# Antibody Fv variants against a Rhizobium/Agrobacterium STAS domain protein

Target, a STAS domain-containing protein: MVPEILTLPSSLSIRGITAAHESLLDALKTNKAVTIDIPADAHADLSFIQLIEASRVYARTEGKYVTLMKPASQSVLDTLRRGGFLNDMDEASRLFWLHGKEIQ

Starting Fv: VH: QVQLQQPGAELVKPGASVRLSCKASGYTFTSGSIYWVRQRPGQGLQSIGGIDPESGKTNFNERFKTKATLTVDKSSSIAYLQLNSLTSEDSAVYYCTRELEVNGIKLLDYWGQGTLVTVSA VL: DIQMTQTTSSLSASLGDRVTISCRASQDIDFHINWYQQKPDGTVKLLIYYVVNYGSGVSSRFSGSGSGTDYSLTIKNLEQEDIATYFCQQYKSLPLTFGGGTKLEIK

This is the structural model for those sequences.
Amino acid sequence: MVPEILTLPSSLSIRGITAAHESLLDALKTNKAVTIDIPADAHADLSFIQLIEASRVYARTEGKYVTLMKPASQSVLDTLRRGGFLNDMDEASRLFWLHGKEIQ
Amino acid sequence: QVQLQQPGAELVKPGASVRLSCKASGYTFTSGSIYWVRQRPGQGLQSIGGIDPESGKTNFNERFKTKATLTVDKSSSIAYLQLNSLTSEDSAVYYCTRELEVNGIKLLDYWGQGTLVTVSA
Amino acid sequence: DIQMTQTTSSLSASLGDRVTISCRASQDIDFHINWYQQKPDGTVKLLIYYVVNYGSGVSSRFSGSGSGTDYSLTIKNLEQEDIATYFCQQYKSLPLTFGGGTKLEIK
Repeated sequence: MVPEILTLPSSLSIRGITAAHESLLDALKTNKAVTIDIPADAHADLSFIQLIEASRVYARTEGKYVTLMKPASQSVLDTLRRGGFLNDMDEASRLFWLHGKEIQ
Repeated sequence: QVQLQQPGAELVKPGASVRLSCKASGYTFTSGSIYWVRQRPGQGLQSIGGIDPESGKTNFNERFKTKATLTVDKSSSIAYLQLNSLTSEDSAVYYCTRELEVNGIKLLDYWGQGTLVTVSA
Repeated sequence: DIQMTQTTSSLSASLGDRVTISCRASQDIDFHINWYQQKPDGTVKLLIYYVVNYGSGVSSRFSGSGSGTDYSLTIKNLEQEDIATYFCQQYKSLPLTFGGGTKLEIK
């Protein structure tokens, strides 16, 4: 047994995001804790980052836990950087996306 | 990179006190707590307590409440563990580690190399 | 205090093996568990937090599982650098408590 693990598809762009959104919402509705597994080869864009950020807000509001199984891959990290999320990143976001790694 | 620097060793006499330092670098010192852990020879890890560097607020394992004092110097990014009335039972390695607590998740993600305290007559 | 028990104190295995290290809590800790690796030189590293999440820079050869009172750490494809002592740790309630450790040796 483990926390509910939600494994996402490798395509996490705007075209694939509706299924990921529905899966994540369903997991958070039925579980108090969800761990998201993003494949290392996933292609994520800004819409994916925004989906994940929205799920963190929802979980916080509902007293639930959402985590990433692994720290952001280079692809996800690059998207975070391009979207400006790495600037002034708070500690909760640094733990969530980077597992406590400090960015230079 | 996050780094917690501790002196390698301290030799002290029974009945004395010692103050162990833990110098933090590579992150904003007030963004995480400093936690202290003891390991006696051949034994496991035993928590001592932690200090929030922003507020100075501490929590202690009840076992160490009178043995140990925790303080910080925010301006130099140093945490201190003072151990009082030392006996041979206090001979151990003392680690400092960074504690993060966010949204119900609590973990010790970076550790110092430990200070070996030897109490001998 | 919540007691954490690792009944296996020492474990011997071969390169390439898969090993599982068990940890039992004295009461339900509801996934509030972390795992640490202590190398022979005394250096300590966070491996896994909240049952399944990887610490920074941790190999995918490590994995965690469990619920309630029973938790485990699995290491697959053992390598020489896995020689270490492994500790579970609960944070459901203060004080933070650790298991007694499981020393892994590679024969």

In the starting model, VH lay against the target's helical E91, A92 and L95 and the loop bearing G100 and E102. VL covered the target's N-terminal M1–P3, strand residues A33, T35 and T67, and loop residues M69, K70 and H99. Numbering is sequential along each chain.

All structures and effects on binding were computed, not measured, and are best read as plausible estimates. Each variant was made from, and compared with, the current lead, initially the starting Fv.

## VH E101S and VL H32F

Together, VH E101S and VL H32F were predicted to be beneficial, and both were carried forward. In CDR-L1, phenylalanine packed against target Y65, which histidine had only grazed, plausibly a better aromatic pairing. VH 101 in CDR-H3 had no stable contact before or after, but the edits were not tested separately.

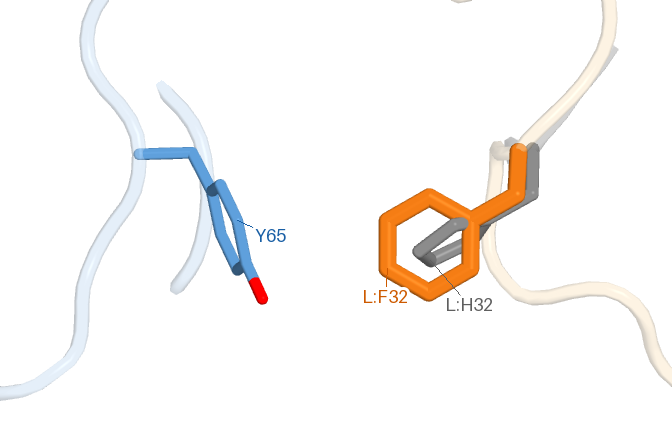
VL H32F beside target Y65, with the old side chain gray, the new one orange and target residues blue. Here and below, any dashes link polar atoms that lie close in one sampled model; the text counts only contacts that most of the models share.

## VH L107V

VH L107V gave a large predicted loss. The shorter CDR-H3 side chain made more contact with target L95, but VH R98 traded its salt bridge with target E102 for one with E91 and lost its hydrogen bond to the G100 backbone. VH Y27 also left E102. This rearrangement may have outweighed the local packing.

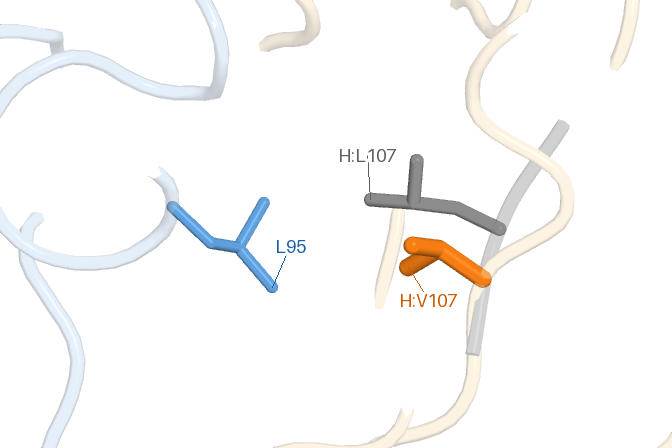
VH L107V with target L95.

## VL F31I

VL F31I was predicted to be neutral and was not kept. Phenylalanine in CDR-L1 had covered target V2, P3 and A33, whereas isoleucine met M1 and P3. The aromatic ring thus appeared dispensable.

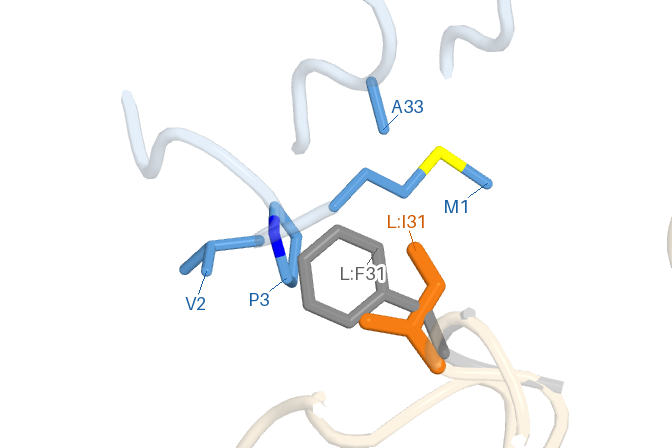
VL F31I with target M1, V2, P3 and A33.

## VH L100M and L107I

With VH L100M and L107I, the modelled interface deteriorated. Methionine reached target E91 and L95, extending leucine's marginal contact, while I107 had no stable partner. As with L107V, VH R98 paired with target E91, and VH Y27 left target E102, this time along with VH V2. Leucine at VH 107 may help preserve that arrangement.

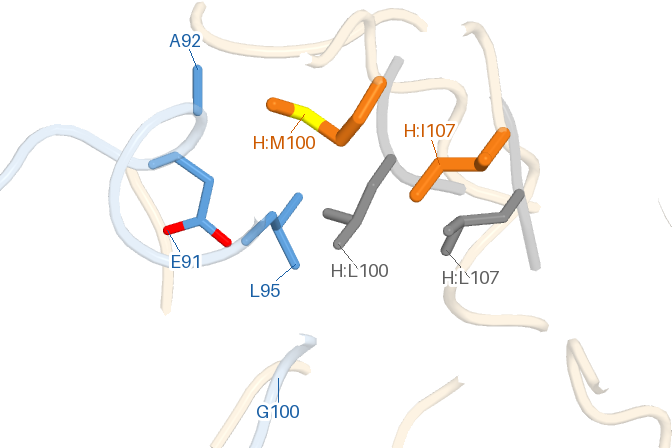
VH L100M and L107I with target E91, A92, L95 and G100.

## VH G26M and VL Y49R

The pairing of VH G26M and VL Y49R was computed to be strongly unfavorable, and the complex could not be modelled reliably. G26 in CDR-H1 had only skirted target E102, whereas framework Y49 had packed against and hydrogen-bonded to target H99. Losing the tyrosine was a plausible cause, although the glycine replacement could also have contributed.

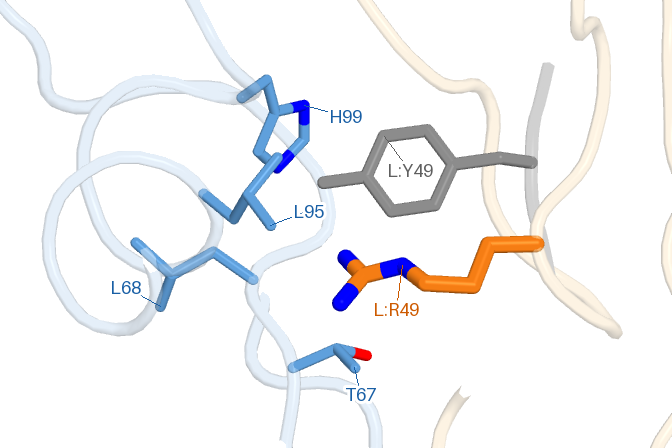
VL Y49R with target T67, L68, L95 and H99.

## VH D109S, VL N53A and VL Y54Q

A large predicted loss followed VH D109S, VL N53A and VL Y54Q. In CDR-L2, alanine could not supply N53's hydrogen bond to target T67. Q54 retained the backbone hydrogen bonds with target M69 and H99 but lost tyrosine's packing on M69. VH 109 lost its faint contact with target H99 and G100. The cost could not be assigned to one edit.

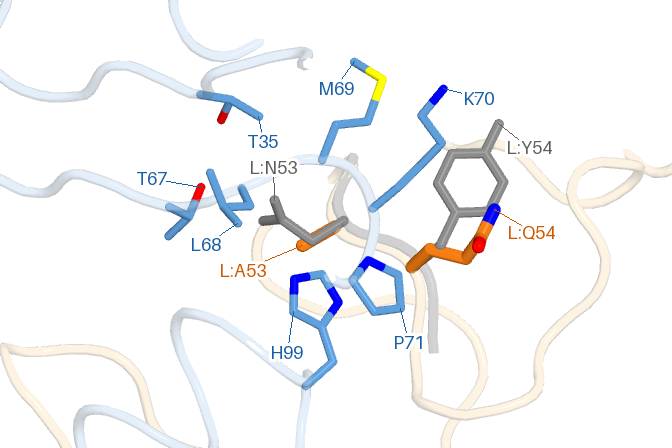
VL Y54Q and N53A with target T35, T67–P71 and H99.

## VL V51I

VL V51I was expected to hurt considerably. Valine in CDR-L2 had rested on target P3, and isoleucine also reached V2. However, VL V52 lost target V2, and VL G66 lost its backbone hydrogen bond with target M1. The extra methylene may have displaced the target's N-terminus.

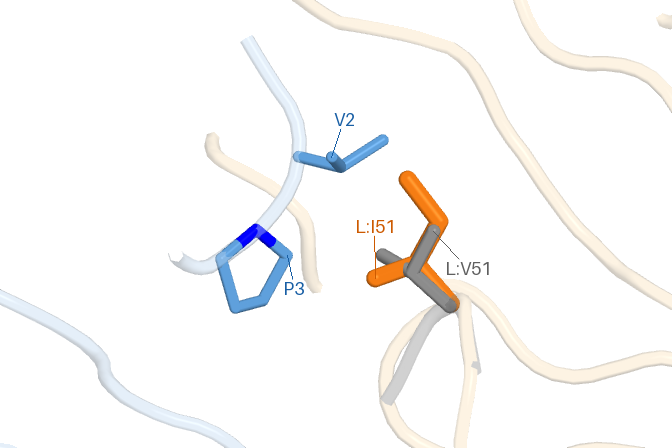
VL V51I with target V2 and P3.

## VH D109R, VL F32L and VL Y54S

Combining VH D109R, VL F32L and VL Y54S was predicted to be highly deleterious, leaving the binding mode uncertain. The edits reversed a charge near target H99 and G100 and removed the rings that had lain against target Y65, M69 and K70. Any of these changes could have been responsible.

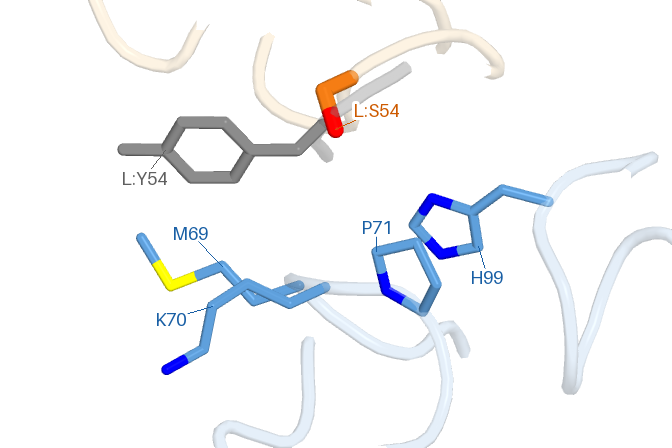
VL Y54S with target M69, K70, P71 and H99.

## VL F32P and Y49H

The modelled interface deteriorated sharply with VL F32P and Y49H. Histidine preserved both the packing and the hydrogen bond with target H99, while proline lost contact with target Y65. VL G66 also lost its bond to target M1. Proline may have distorted CDR-L1, but histidine was not shown to be harmless.

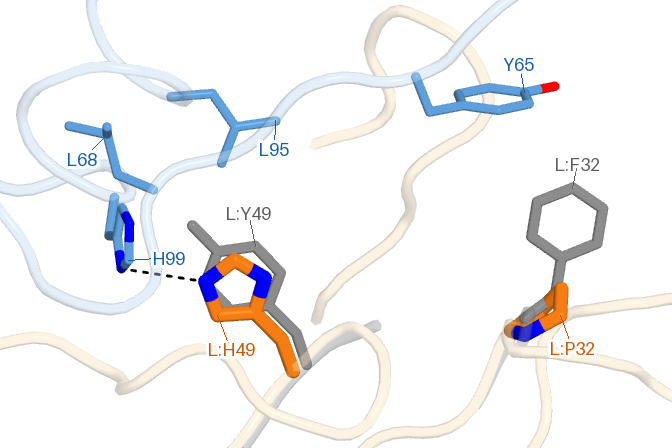
VL Y49H and F32P with target Y65, L68, L95 and H99.

## VH G104Y and VL D30N

VH G104Y with VL D30N made little predicted difference, and neither was retained. Tyrosine in CDR-H3 packed on target A33 and Y65, where glycine had only brushed Y65, but VL Y50 lost both partners and VL F32 lost Y65. The chains seemed to trade the same surface. N30 lost aspartate's marginal contact with target K32.

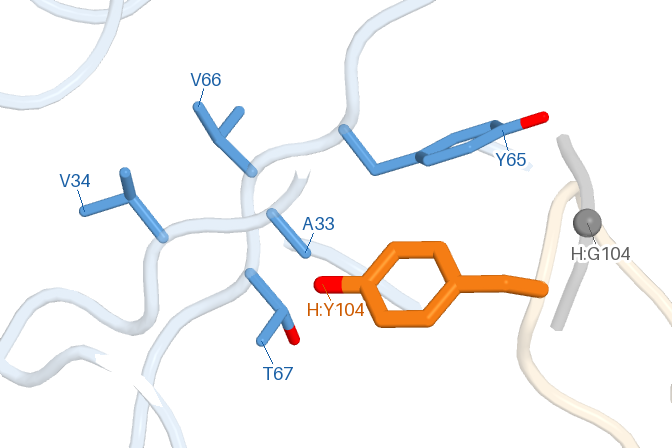
VH G104Y with target A33, V34, Y65, V66 and T67.

## VH S31R, V102Q and G104V

VH S31R, V102Q and G104V produced a predicted gain, and this variant became the current lead. Serine in CDR-H1 had simply touched target E91, whereas arginine formed salt bridges with E91 and E102, despite the nearby positive charge of target R94. Q102 added target E91 to valine's contacts with A92 and L95. V104 took over target Y65 from VL F32 and Y50. Charge pairing was a plausible contributor, though the edits came together.

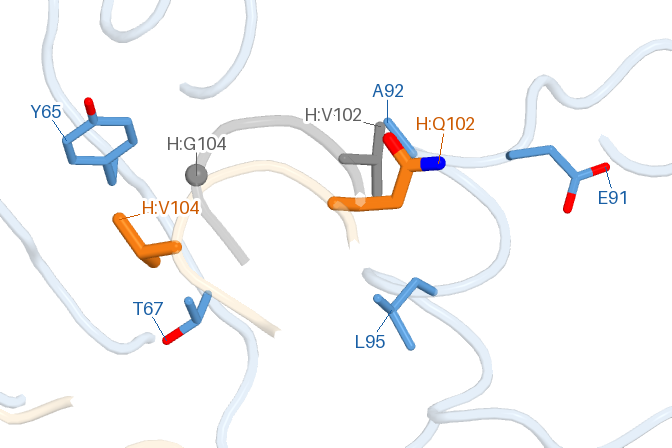
VH V102Q and G104V with target Y65, T67, E91, A92 and L95.

## VH Y27T

VH Y27T was computed to be unfavorable. The CDR-H1 tyrosine had packed against target E102, which threonine scarcely reached. A large side chain probably helped seat this glutamate beside the VH arginines.

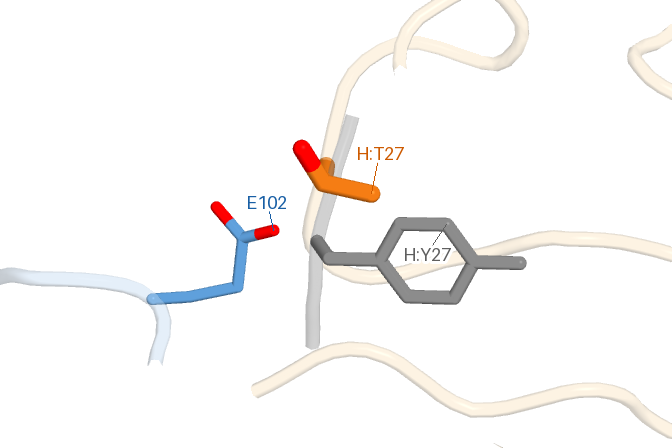
VH Y27T with target E102.

## VH V104W

The predicted effect of VH V104W was negligible, so valine stayed. Tryptophan extended the contact from target Y65 to V66 and T67, while VH L100 lost target L95. As with tyrosine earlier, a large ring fitted here without evident benefit.

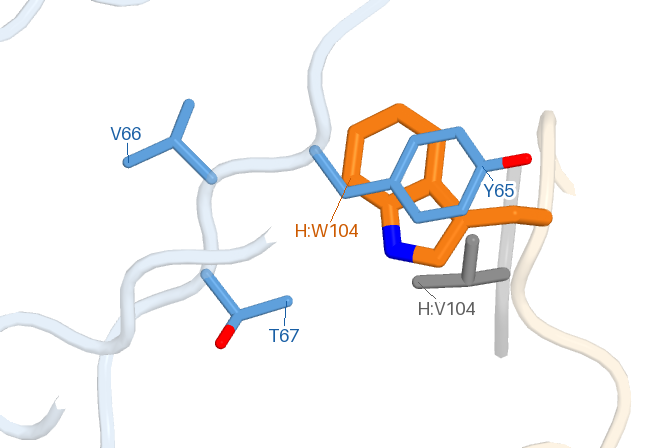
VH V104W with target Y65, V66 and T67.

## VH R31T, VH I105N and VL F31Y

VH R31T, VH I105N and VL F31Y were together expected to hurt greatly. Threonine gave up the salt bridges with target E91 and E102. Polar N105 lost isoleucine's packing on target L95 and only grazed T67. VL Y31 kept phenylalanine's contacts with target V2 and P3, making the VH edits the likelier causes.

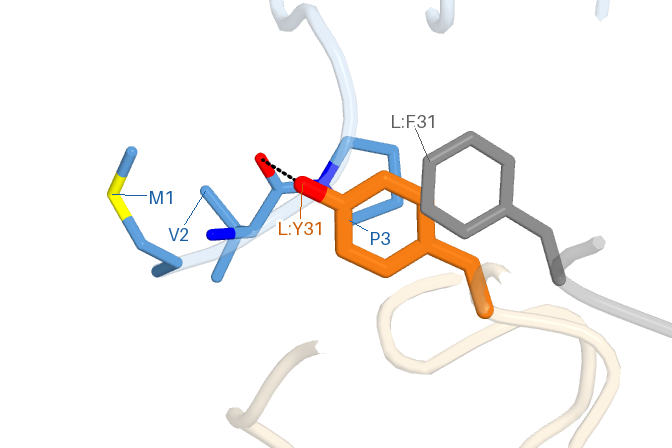
VL F31Y with target M1, V2 and P3.

## VH R31Y

On its own, VH R31Y was predicted to be deleterious. Tyrosine packed against target R94 and removed the like-charge encounter, but could not form salt bridges with target E91 and E102. Pairing with these acids was apparently worth more than avoiding R94.

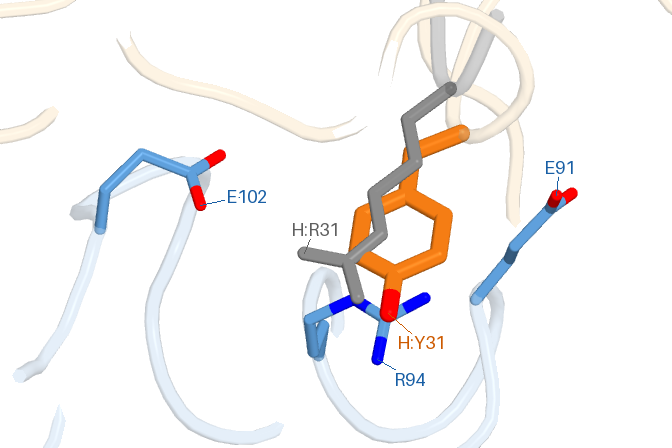
VH R31Y with target E91, R94 and E102.

## VL Y49E

VL Y49E was computed to be very unfavorable, with no dependable model of the complex. It replaced the ring and hydroxyl that had engaged target H99 with a carboxylate. Together with the arginine variant, this suggested that a charged side chain was a poor substitute for the ring.

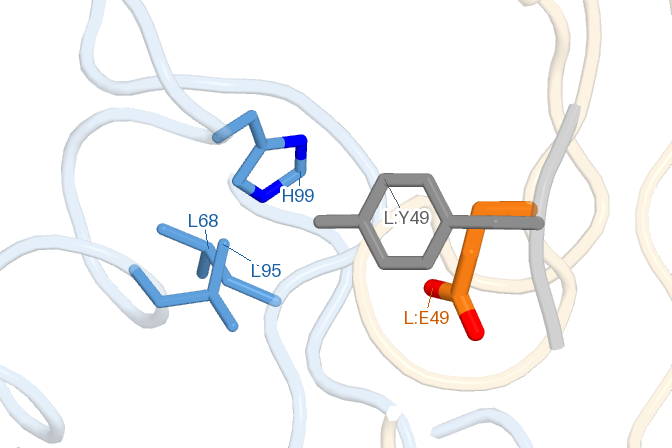
VL Y49E, laid onto the earlier design's pose, with target L68, L95 and H99.

## VL F31G

With VL F31G the modelled interface improved, and the edit was kept. Glycine gave up phenylalanine's packing on target V2 and P3, but target M1 gained backbone hydrogen bonds with VL D30 and Y50 and packed against VL F32, leaving VL G66. Removing the side chain probably let the N-terminus settle against CDR-L1, an opening that isoleucine and tyrosine had not provided.

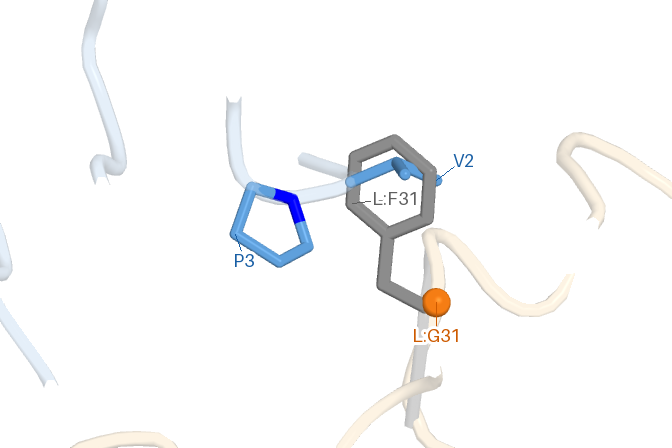
VL F31G with target V2 and P3.

## Overall best design

The best design carried VH S31R, E101S, V102Q and G104V with VL F31G and H32F. Its interface was confidently modelled and showed a large predicted gain over the start.

Final Fv: VH: QVQLQQPGAELVKPGASVRLSCKASGYTFTRGSIYWVRQRPGQGLQSIGGIDPESGKTNFNERFKTKATLTVDKSSSIAYLQLNSLTSEDSAVYYCTRELSQNVIKLLDYWGQGTLVTVSA VL: DIQMTQTTSSLSASLGDRVTISCRASQDIDGFINWYQQKPDGTVKLLIYYVVNYGSGVSSRFSGSGSGTDYSLTIKNLEQEDIATYFCQQYKSLPLTFGGGTKLEIK

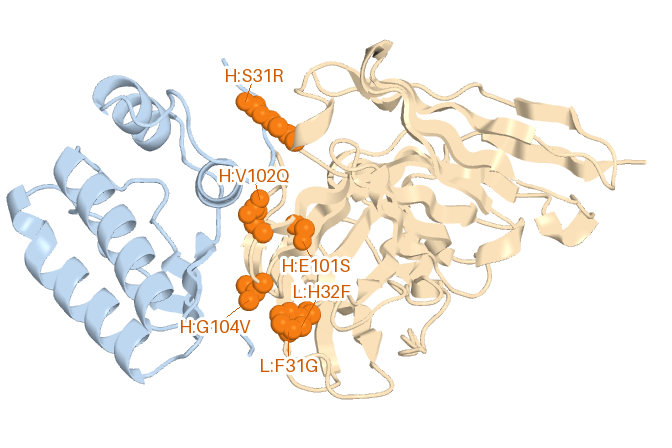
The final complex, with the target pale blue, the binder pale orange and side chains differing from the start as orange spheres.

## What the predictions favored

At the target's acidic E91 and E102, the predictions favored arginine at VH 31, with VH R98 paired to E102 and the ring of VH Y27 alongside. Replacing R31 or Y27 was unfavorable, as were VH L107 variants that drew R98 toward E91. VH Q102 and hydrophobic I105 covered target L95, while valine at VH 104 sufficed for target Y65.

On VL, the favored arrangement kept Y49 against target H99, N53 hydrogen-bonded to target T67, and Y54 along target M69 and K70, although N53 and Y54 were only edited in combinations. The target's N-terminus appeared to need room, with glycine at VL 31, valine rather than isoleucine at VL 51, and F32 beside target M1. The predictions argued against charge at VL 49 and against bulk that added local contacts while displacing neighboring ones.